# A nanobody against a bacterial thioredoxin family protein

A tryptophan stands out at this site, just ahead of the pair of cysteines typical of the thioredoxin family. The target is a member of that family from Pseudomonadota, possibly one domain of a longer protein, and the binder is a nanobody of 120 residues. Every structure and outcome here is a computer prediction, and none has been tested by experiment.

Target sequence: MMSVQAINQQQFTELQTLKQGVQLYRFWAPWCPPCRAMGPIYEQVAEMLGTKALFGEVNVDEEPTLSAAHAIRSIPTLVIYKDGSEVKRFSGLMNAKDLQALTEQYL

Starting nanobody: QVQLQESGGGLVQAGGSLRLSCAASGSVSGIYVSGWYRQAPGKQRELVAHSPSGGPPKYADSVKGRFTISRDNAKNTVYLQMNSLKPEDTAVYYCNAYVFTGYSELESYWGQGTQVTVSS

This is the structural model for those sequences.
């Protein structure tokens, strides 16, 4: 089962070179309590929609350069790409219903 | 009110050493100092040293073997020991922290920076 994929800088670059499809990237850290609370929520939505979009996560503790390049001002932060361009960004917790609905807007 | 104060910068001759400190203080719970970045004039800010919570420190290739990051969690302070300094290490050095503000997220905060100038 590969519903949520950990993304490093090389993988991000490769995914965005395709310039197609929908990718979500959750910027998070293991020491971040609201990030940990979002984890099961993100996995639940990834299980439902993972054939229609890539659900990725970027650990800012392991990928500080990728996080800085996105100008991440807080965590957790969700960034949605469509066809190679960032189309939406949301910071903070979101319940599964709202995350699913937000994602479906771009599919 | 979170205060993130870098100190320990200055002018030093090539081959010298400096120790930077990043002290975090405030009345909020949960301050997580993630590491050190630097920015030279006309260049982008770059990672220097990072202390992940679950693994060994990470360093930029240009500073490996010369710089050492360490932390004192009791004092909410992170240190950068810089040895064998070179003129290309000249930059403003910043520390970065994430701060829990009692809402659904942690906010990223930067200090004002401390100037390090290495003369040949």
């Amino acid at each position: 089962m590969m519903s949520v994929q950990a993304i490093n800088q090389q993988q991000f670059t490769e995914l965005q070179t395709l310039k197609q499809g929908v990718q979500l990237y959750r910027f998070w850290a293991p020491w971040c309590p609201p990030c940990r609370a979002m984890g099961p929520i993100y996995e639940q939505v990834a299980e439902m929609l993972g054939t229609k979009a890539l659900f990725g996560e970027v650990n800012v503790d392991e990928e500080p350069t990728l996080s800085a390049a996105h100008a991440i001002r807080s965590i957790p932060t969700l960034v949605i790409y469509k066809d190679g361009s960032e189309v939406k960004r949301f910071s903070g917790l979101m319940n599964a219903k709202d995350l699913q609905a937000l994602t479906e807007q771009y599919l | 009110q979170v205060q993130l104060q870098e100190s320990g910068g200055g002018l030093v001759q090539a081959g010298g050493s400096l120790r930077l400190s990043c002290a975090a203080s405030g009345s909020v719970s949960g301050i997580y100092v993630s590491g050190w970045y630097r920015q030279a004039p006309g260049k982008q800010r770059e990672l220097v040293a990072h202390s992940p919570s679950g693994g060994p420190p990470k360093y930029a290739d240009s500073v490996k073997g010369r710089f050492t990051i360490s932390r004192d969690n009791a004092k909410n302070t992170v240190y950068l020991q810089m040895n064998s300094l070179k003129p290309e290490d000249t930059a403003v050095y910043y520390c970065n922290a994430y701060v829990f503000t009692g809402y659904s997220e942690l906010e990223s905060y930067w200090g004002q920076g401390t100037q390090v100038t290495v003369s040949s």

Residues are numbered sequentially along each chain, without an antibody numbering scheme. The target's tryptophan, W31, leads into C32, P33 and P34. Nearby lie the stretch from V60 to T65, the loop from R73 to P76, and S91, G92 and L93. All three of the nanobody's binding loops, CDR1, CDR2 and CDR3, touch W31 at the start, and CDR3 also forms backbone hydrogen bonds with the target's R73 and I75. Each round mutates the parent, meaning the best design so far, and is judged against it.

Round 1. Y32W enlarges a CDR1 tyrosine that rests against the target's W31. The variant ranks far lower and is dropped. No reliable pose emerges, so the cause is uncertain, but the space beside W31 may be too tight for a second tryptophan.

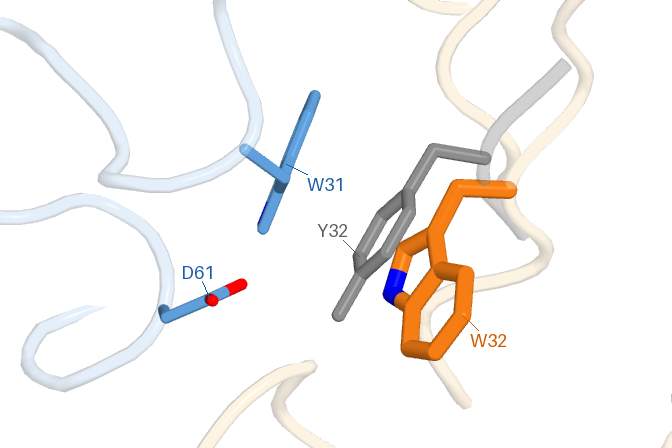
Y32W near target W31 and D61, with the old side chain in gray, the new one in orange and target residues in blue. In every panel, a dashed line is a polar contact in that particular model; the text counts only contacts that most of the models share.

Round 2. F100W and E105I both alter CDR3. F100 lies on the target's P34, while E105 hydrogen-bonds to target S74 and touches S91 and G92. The pair underperforms in silico and is not kept. The model cannot place this variant with confidence. Isoleucine has no polar group to offer S74, which is a plausible cost, although the two mutations are not separated here.

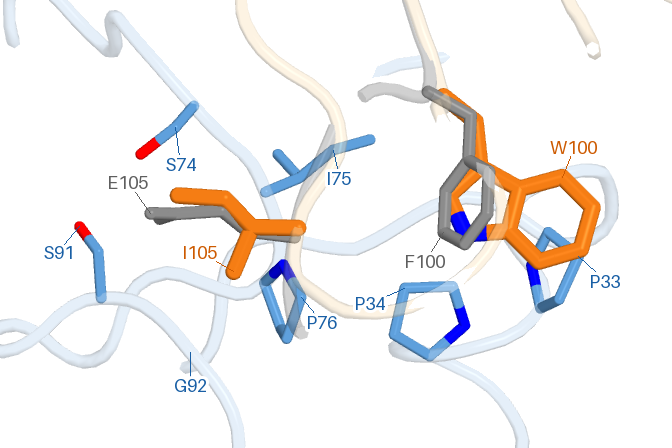
E105I and F100W with target P33, P34, S74, S91 and G92.

Round 3. G55E gives a side chain to a CDR2 glycine that has no steady contact with the target. It outperforms the starting design in silico and becomes the parent. E55 makes no lasting contact either, but the interface shifts. The binder's Y32 reaches target P33, its V33 meets W31 and its Q44 meets T65, while its H50 gives up packing on D61 and P64 and a bond to the D61 backbone. Replacing a flexible glycine may reshape CDR2, so the benefit is probably indirect.

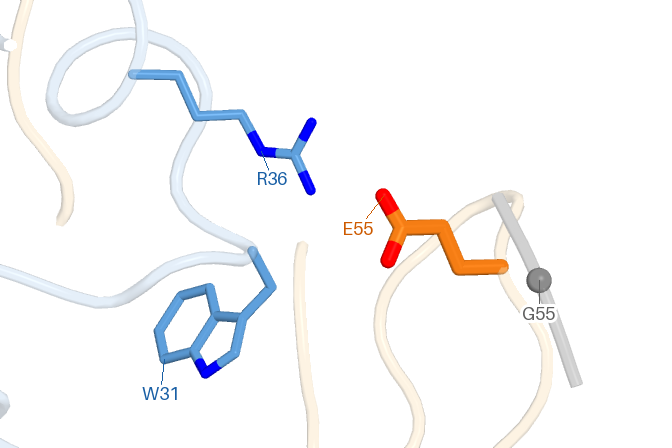
G55E near target W31 and R36, with the old binder laid onto the new pose.

Round 4. Y32E, Y98F, F100Y and S108T arrive together. Y32 lies against the target's W31 and P33, Y98 against W31 and I75, and F100 against both prolines. S108 pairs its backbone with that of target R73. This design ranks far lower, and the parent stands. With no trustworthy pose, blame cannot be assigned, though exchanging an aromatic ring for a charge beside the nonpolar W31 and P33 is a reasonable suspect.

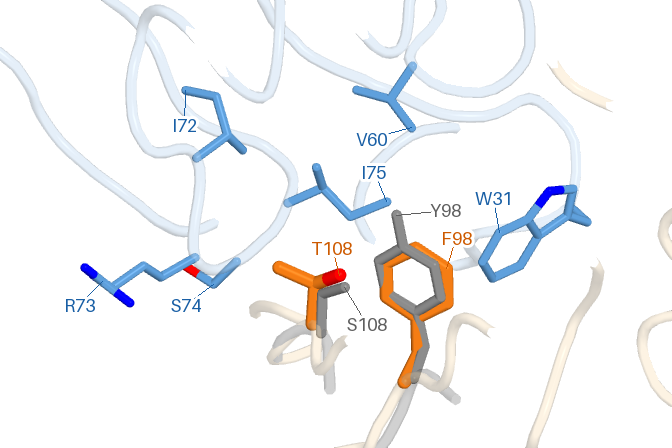
Y98F and S108T with target W31, V60, R73 and I75.

Round 5. The mutations are G30S in CDR1 and F100W, S104D and S108A in CDR3. G30 has no regular target contact, and F100 covers target P33 and P34. S104 touches G92 and L93, and S104 and S108 make backbone hydrogen bonds with target L93 and R73, respectively. The combination ranks higher, and all four mutations are carried forward. W100 stays on the prolines, whose rings suit a broad aromatic face, and D104 now bonds to the L93 backbone through its side chain. A108 keeps the bond to R73, which needs no hydroxyl. S30 remains out of contact, while the binder's E107 gains a hold on S74. No single mutation can be credited, but the tolerance of W100 points to E105I as the likelier problem in round 2.

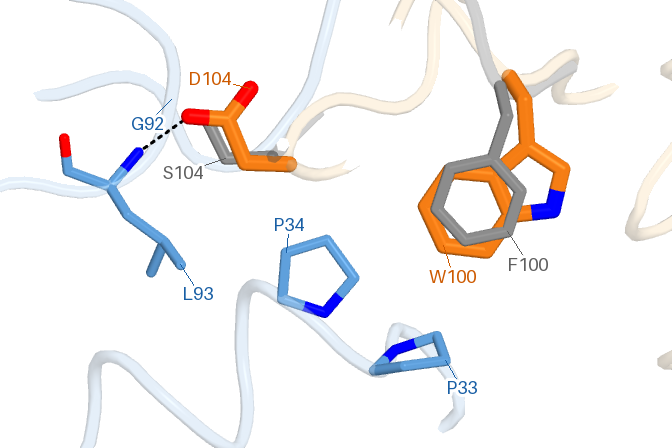
S104D and F100W with target P33, P34, G92 and L93.

Round 6. E107N shortens and neutralizes the CDR3 glutamate lying against the target's S74. The mutant underperforms in silico, so E107 stays. N107 only grazes target R73 and S74, and the binder's E105 also loses its packing on S74. Asparagine may be too short to support this part of the interface.

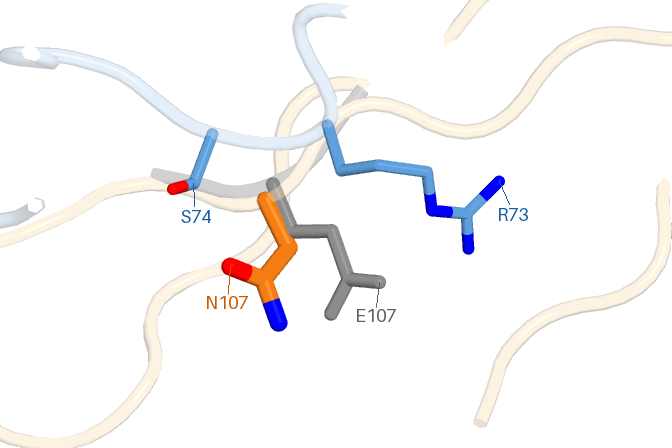
E107N beside target R73 and S74.

Round 7. Y32F removes a hydroxyl from the ring that contacts target W31 and P33. D104Y replaces the aspartate that touches G92 and L93 and bonds to the L93 backbone. Together they rank lower and are discarded. F32 keeps the same partners, and Y104 still lies on G92 and L93, but its bond to L93 runs through its own backbone. The binder's E105 loses its packing on S74. The missing hydroxyl or the missing carboxylate could each be responsible.

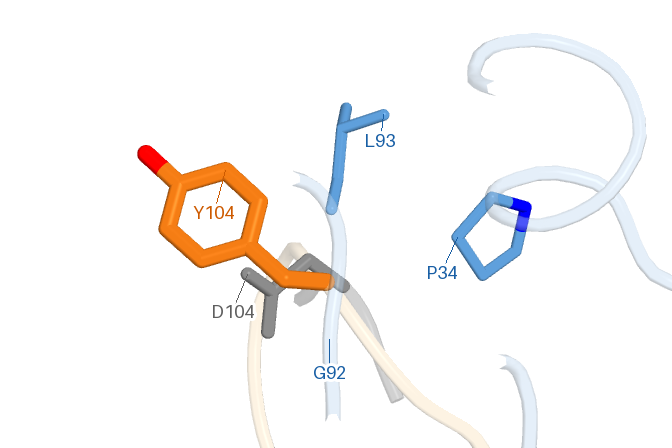
D104Y with target P34, G92 and L93.

Round 8. Y32M, E55L, D104E and L106M span all three loops. In the parent, Y32 contacts target W31 and P33, E55 just brushes W31 and R36, and D104 holds the L93 backbone. L106 sits on W31 and C32, with a backbone bond to I75. The variant underperforms in silico by a wide margin and is set aside. L55 now lies on W31 and M106 adds P34, but M32 has no steady contact and E104 loses the bond to L93. The binder's E105 and E107 also slip from S91 and S74, respectively. The added nonpolar contacts apparently do not make up for these losses.

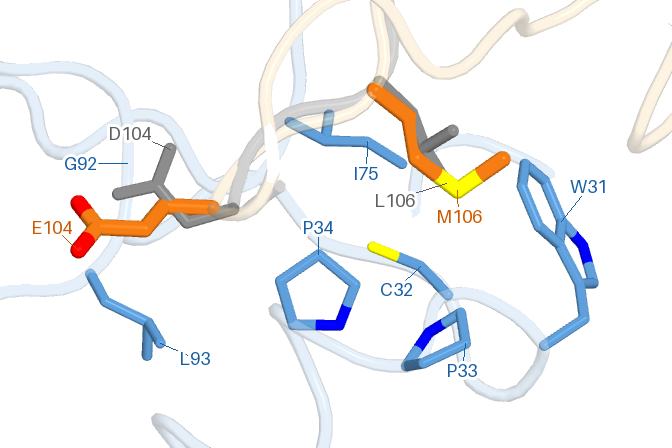
L106M and D104E with target W31, C32, P34, I75, G92 and L93.

Round 9. H50A and E55Q in CDR2 accompany D104E and E105D in CDR3. H50 now touches and hydrogen-bonds to the target's W31, which E55 hardly reaches. D104 bonds to the L93 backbone, and E105 bonds to S74 while touching S91. The result ranks far lower, leaving the parent in place. Q55 gains packing and a backbone bond at W31, but A50 loses contact with the target. E104 only skims its surroundings, and D105 keeps S74 but no longer reaches S91. Both acidic swaps preserve charge, so side-chain length may matter at these positions, though the loss of H50 could also contribute.

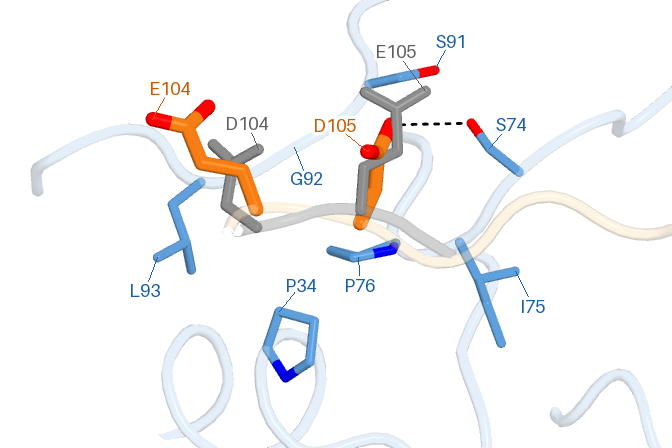
E105D and D104E with target S74, S91, G92 and L93.

Round 10. E55F and L106F introduce aromatic rings. E55 has only glancing contact with target W31 and R36, whereas L106 lies on W31 and C32 and pairs with the I75 backbone. The double mutant ranks lower and is not retained. F55 settles on W31, and F106 spreads from W31 to P34 while keeping the backbone bond. However, the binder's Y32 leaves P33, and its framework residues Y37 and L47 lose a hydrogen bond and packing, respectively, with target D61. The extra bulk may push the binder into a less favorable position.

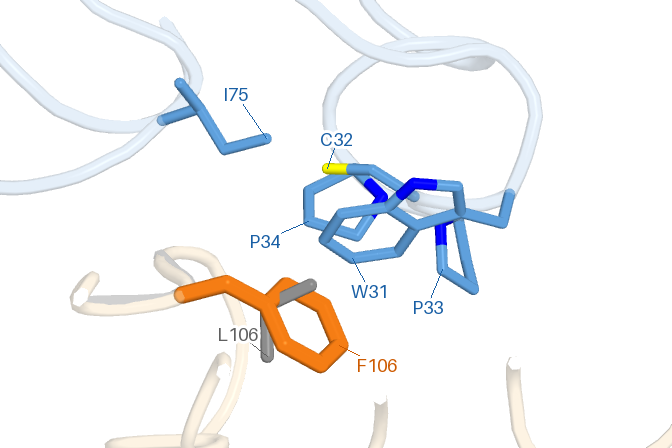
L106F with target W31, C32, P33, P34 and I75.

Round 11. H50M and Y98W change two neighbors of the target's W31. H50 touches and hydrogen-bonds to it, and Y98 contacts both it and I75. The variant ranks about level with the parent, which is kept. M50 lacks the hydrogen bond but touches W31 and D61, and W98 extends to V60 and S74. This area seems to accept other large side chains, although a gain at one position could be hiding a loss at the other.

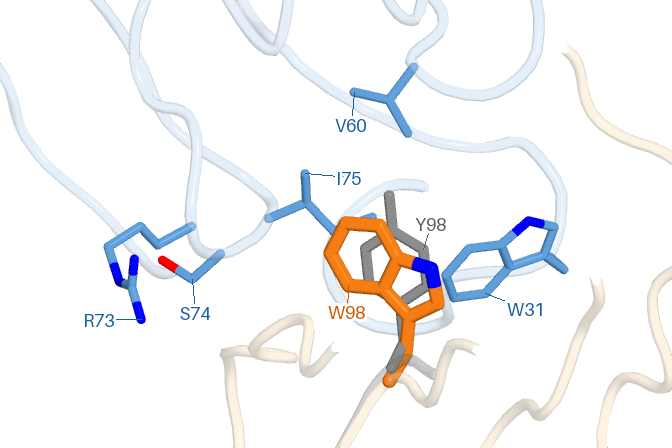
Y98W with target W31, V60, S74 and I75.

Round 12. S34M in CDR1 and T101V in CDR3 replace small polar residues, neither in steady contact with the target. The pair outperforms the parent in silico, and both are adopted. The new side chains also stay clear of the target. In the framework, Q44 gains packing on target P64 and a bond to the T65 backbone, Y37 moves its packing from P64 to D61, and L47 leaves D61. The binder's L106 comes off W31. These shifts do not clearly explain the gain, which may stem from better packing within the nanobody.

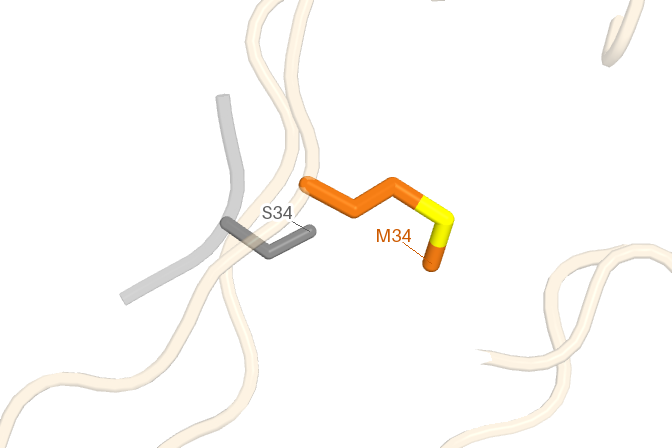
S34M, with no target residue close enough to be drawn.

Round 13. H50E, D104S, E105V and A108Q are tried as a set. H50 rests on target W31, D104 bonds to the L93 backbone, E105 engages S74 and S91, and A108 pairs with the R73 backbone. The set ranks far lower and is abandoned. No dependable pose is found. As in round 2, a branched nonpolar residue replaces E105 and cannot bond to S74 through its side chain, but the other mutations may share the blame.

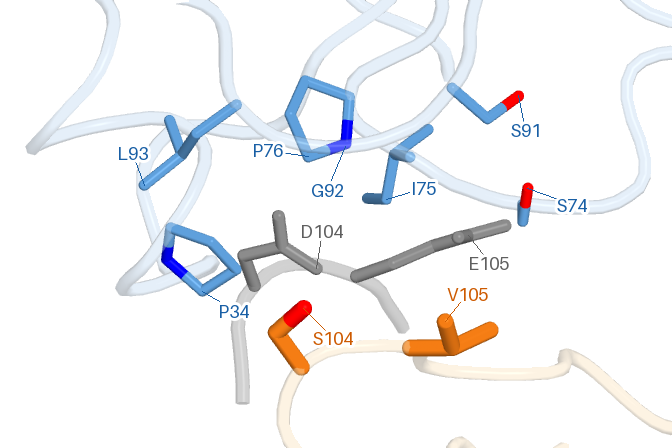
D104S and E105V near target S74, S91, G92 and L93, with the variant laid onto the earlier design's pose.

Round 14. L106V shortens the leucine that now touches target C32 and pairs with the I75 backbone. It underperforms in silico, and leucine is retained. V106 keeps the backbone bond but contacts W31 and I75 in place of C32. The binder's D104 trades its side-chain bond to L93 for a backbone one, and Y37 loses packing on D61. Valine seems too short to fill the space by the cysteine.

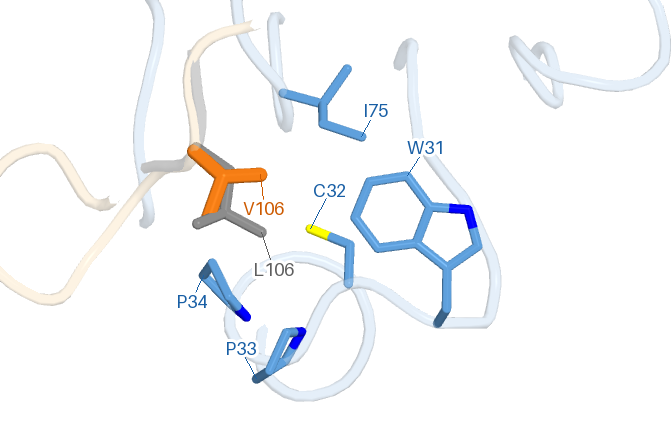
L106V with target W31, C32 and I75.

Round 15. L106F, this time alone, enlarges the same leucine, which sits on target C32 and bonds to the I75 backbone. Again the parent is kept, as the variant ranks lower. F106 preserves the bond and covers W31 through P34, but as in round 10 the binder's Y32 leaves P33 and its Y37 loses the hydrogen bond to D61. The recurrence suggests that the ring itself displaces these contacts.

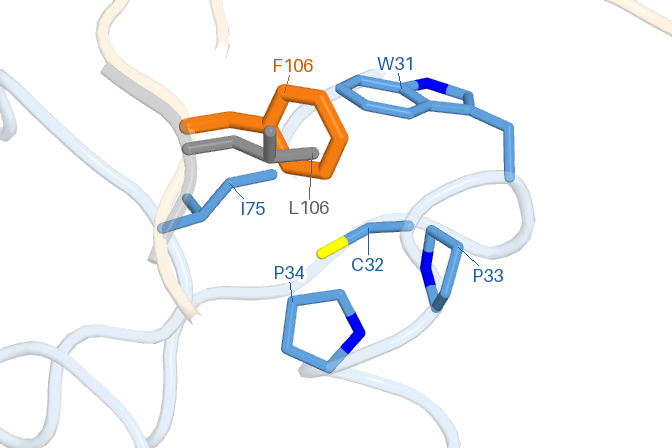
L106F with target W31, C32, P33, P34 and I75.

Round 16. E107Q removes the charge from a glutamate that now forms a salt bridge with target R73 and lies against S74. The ranking is essentially unchanged, and the parent remains. Q107 loses the salt bridge but keeps the S74 contact. Since the shorter asparagine ranks lower in round 6, on an earlier parent, reach appears to matter more than charge here.

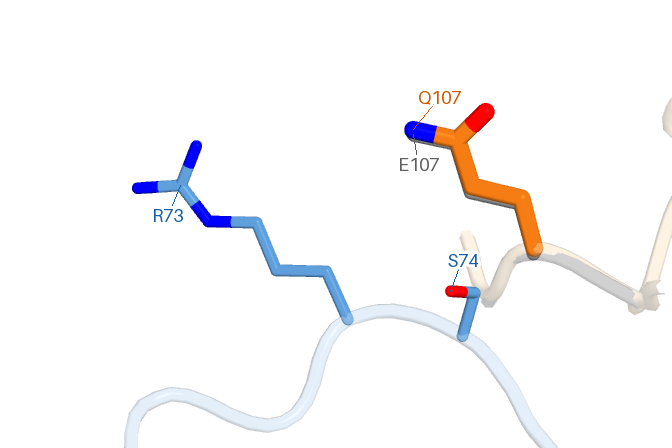
E107Q beside target R73 and S74.

The best design is the one from round 12, carrying G30S, S34M, G55E, F100W, T101V, S104D and S108A. It ranks far higher than the starting nanobody, and its interface is predicted with confidence.

Final nanobody: QVQLQESGGGLVQAGGSLRLSCAASGSVSSIYVMGWYRQAPGKQRELVAHSPSGEPPKYADSVKGRFTISRDNAKNTVYLQMNSLKPEDTAVYYCNAYVWVGYDELEAYWGQGTQVTVSS

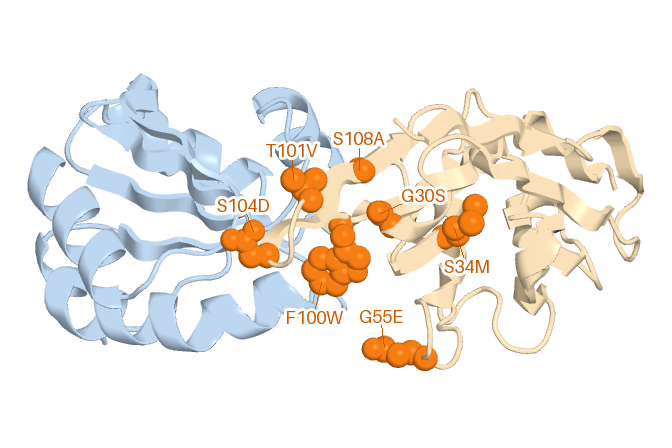
The whole final complex, with the target in pale blue, the binder in pale orange and the side chains that differ from the start as orange spheres.

The predictions favor a binder that surrounds the target's W31 and neighboring prolines with well-fitted rings: tyrosine at 32, histidine at 50, tyrosine at 98 and tryptophan at 100. Methionine at 50 and tryptophan at 98 are tolerated together. CDR3 should pair with the target's I75 and R73 through the backbone of residues 106 and 108, with leucine at 106 fitting against C32. The preferred polar residues are aspartate at 104 for the L93 backbone, glutamate at 105 for S74 and S91, and glutamate or glutamine at 107 for S74. The choices at 100, 104 and 105 rest only on combined mutations. Framework Y37 and Q44 complete the modelled interface at target D61, P64 and T65, and positions with little or no contact, such as 55, can also improve the ranking.

The predictions argue against tryptophan at 32, valine or phenylalanine at 106, and asparagine at 107. Less directly, they discourage removing the ring at 32, lengthening the acid at 104, and placing a branched nonpolar residue at 105. A larger side chain that touches more of this target does not necessarily improve predicted binding, especially when it displaces its neighbors' contacts.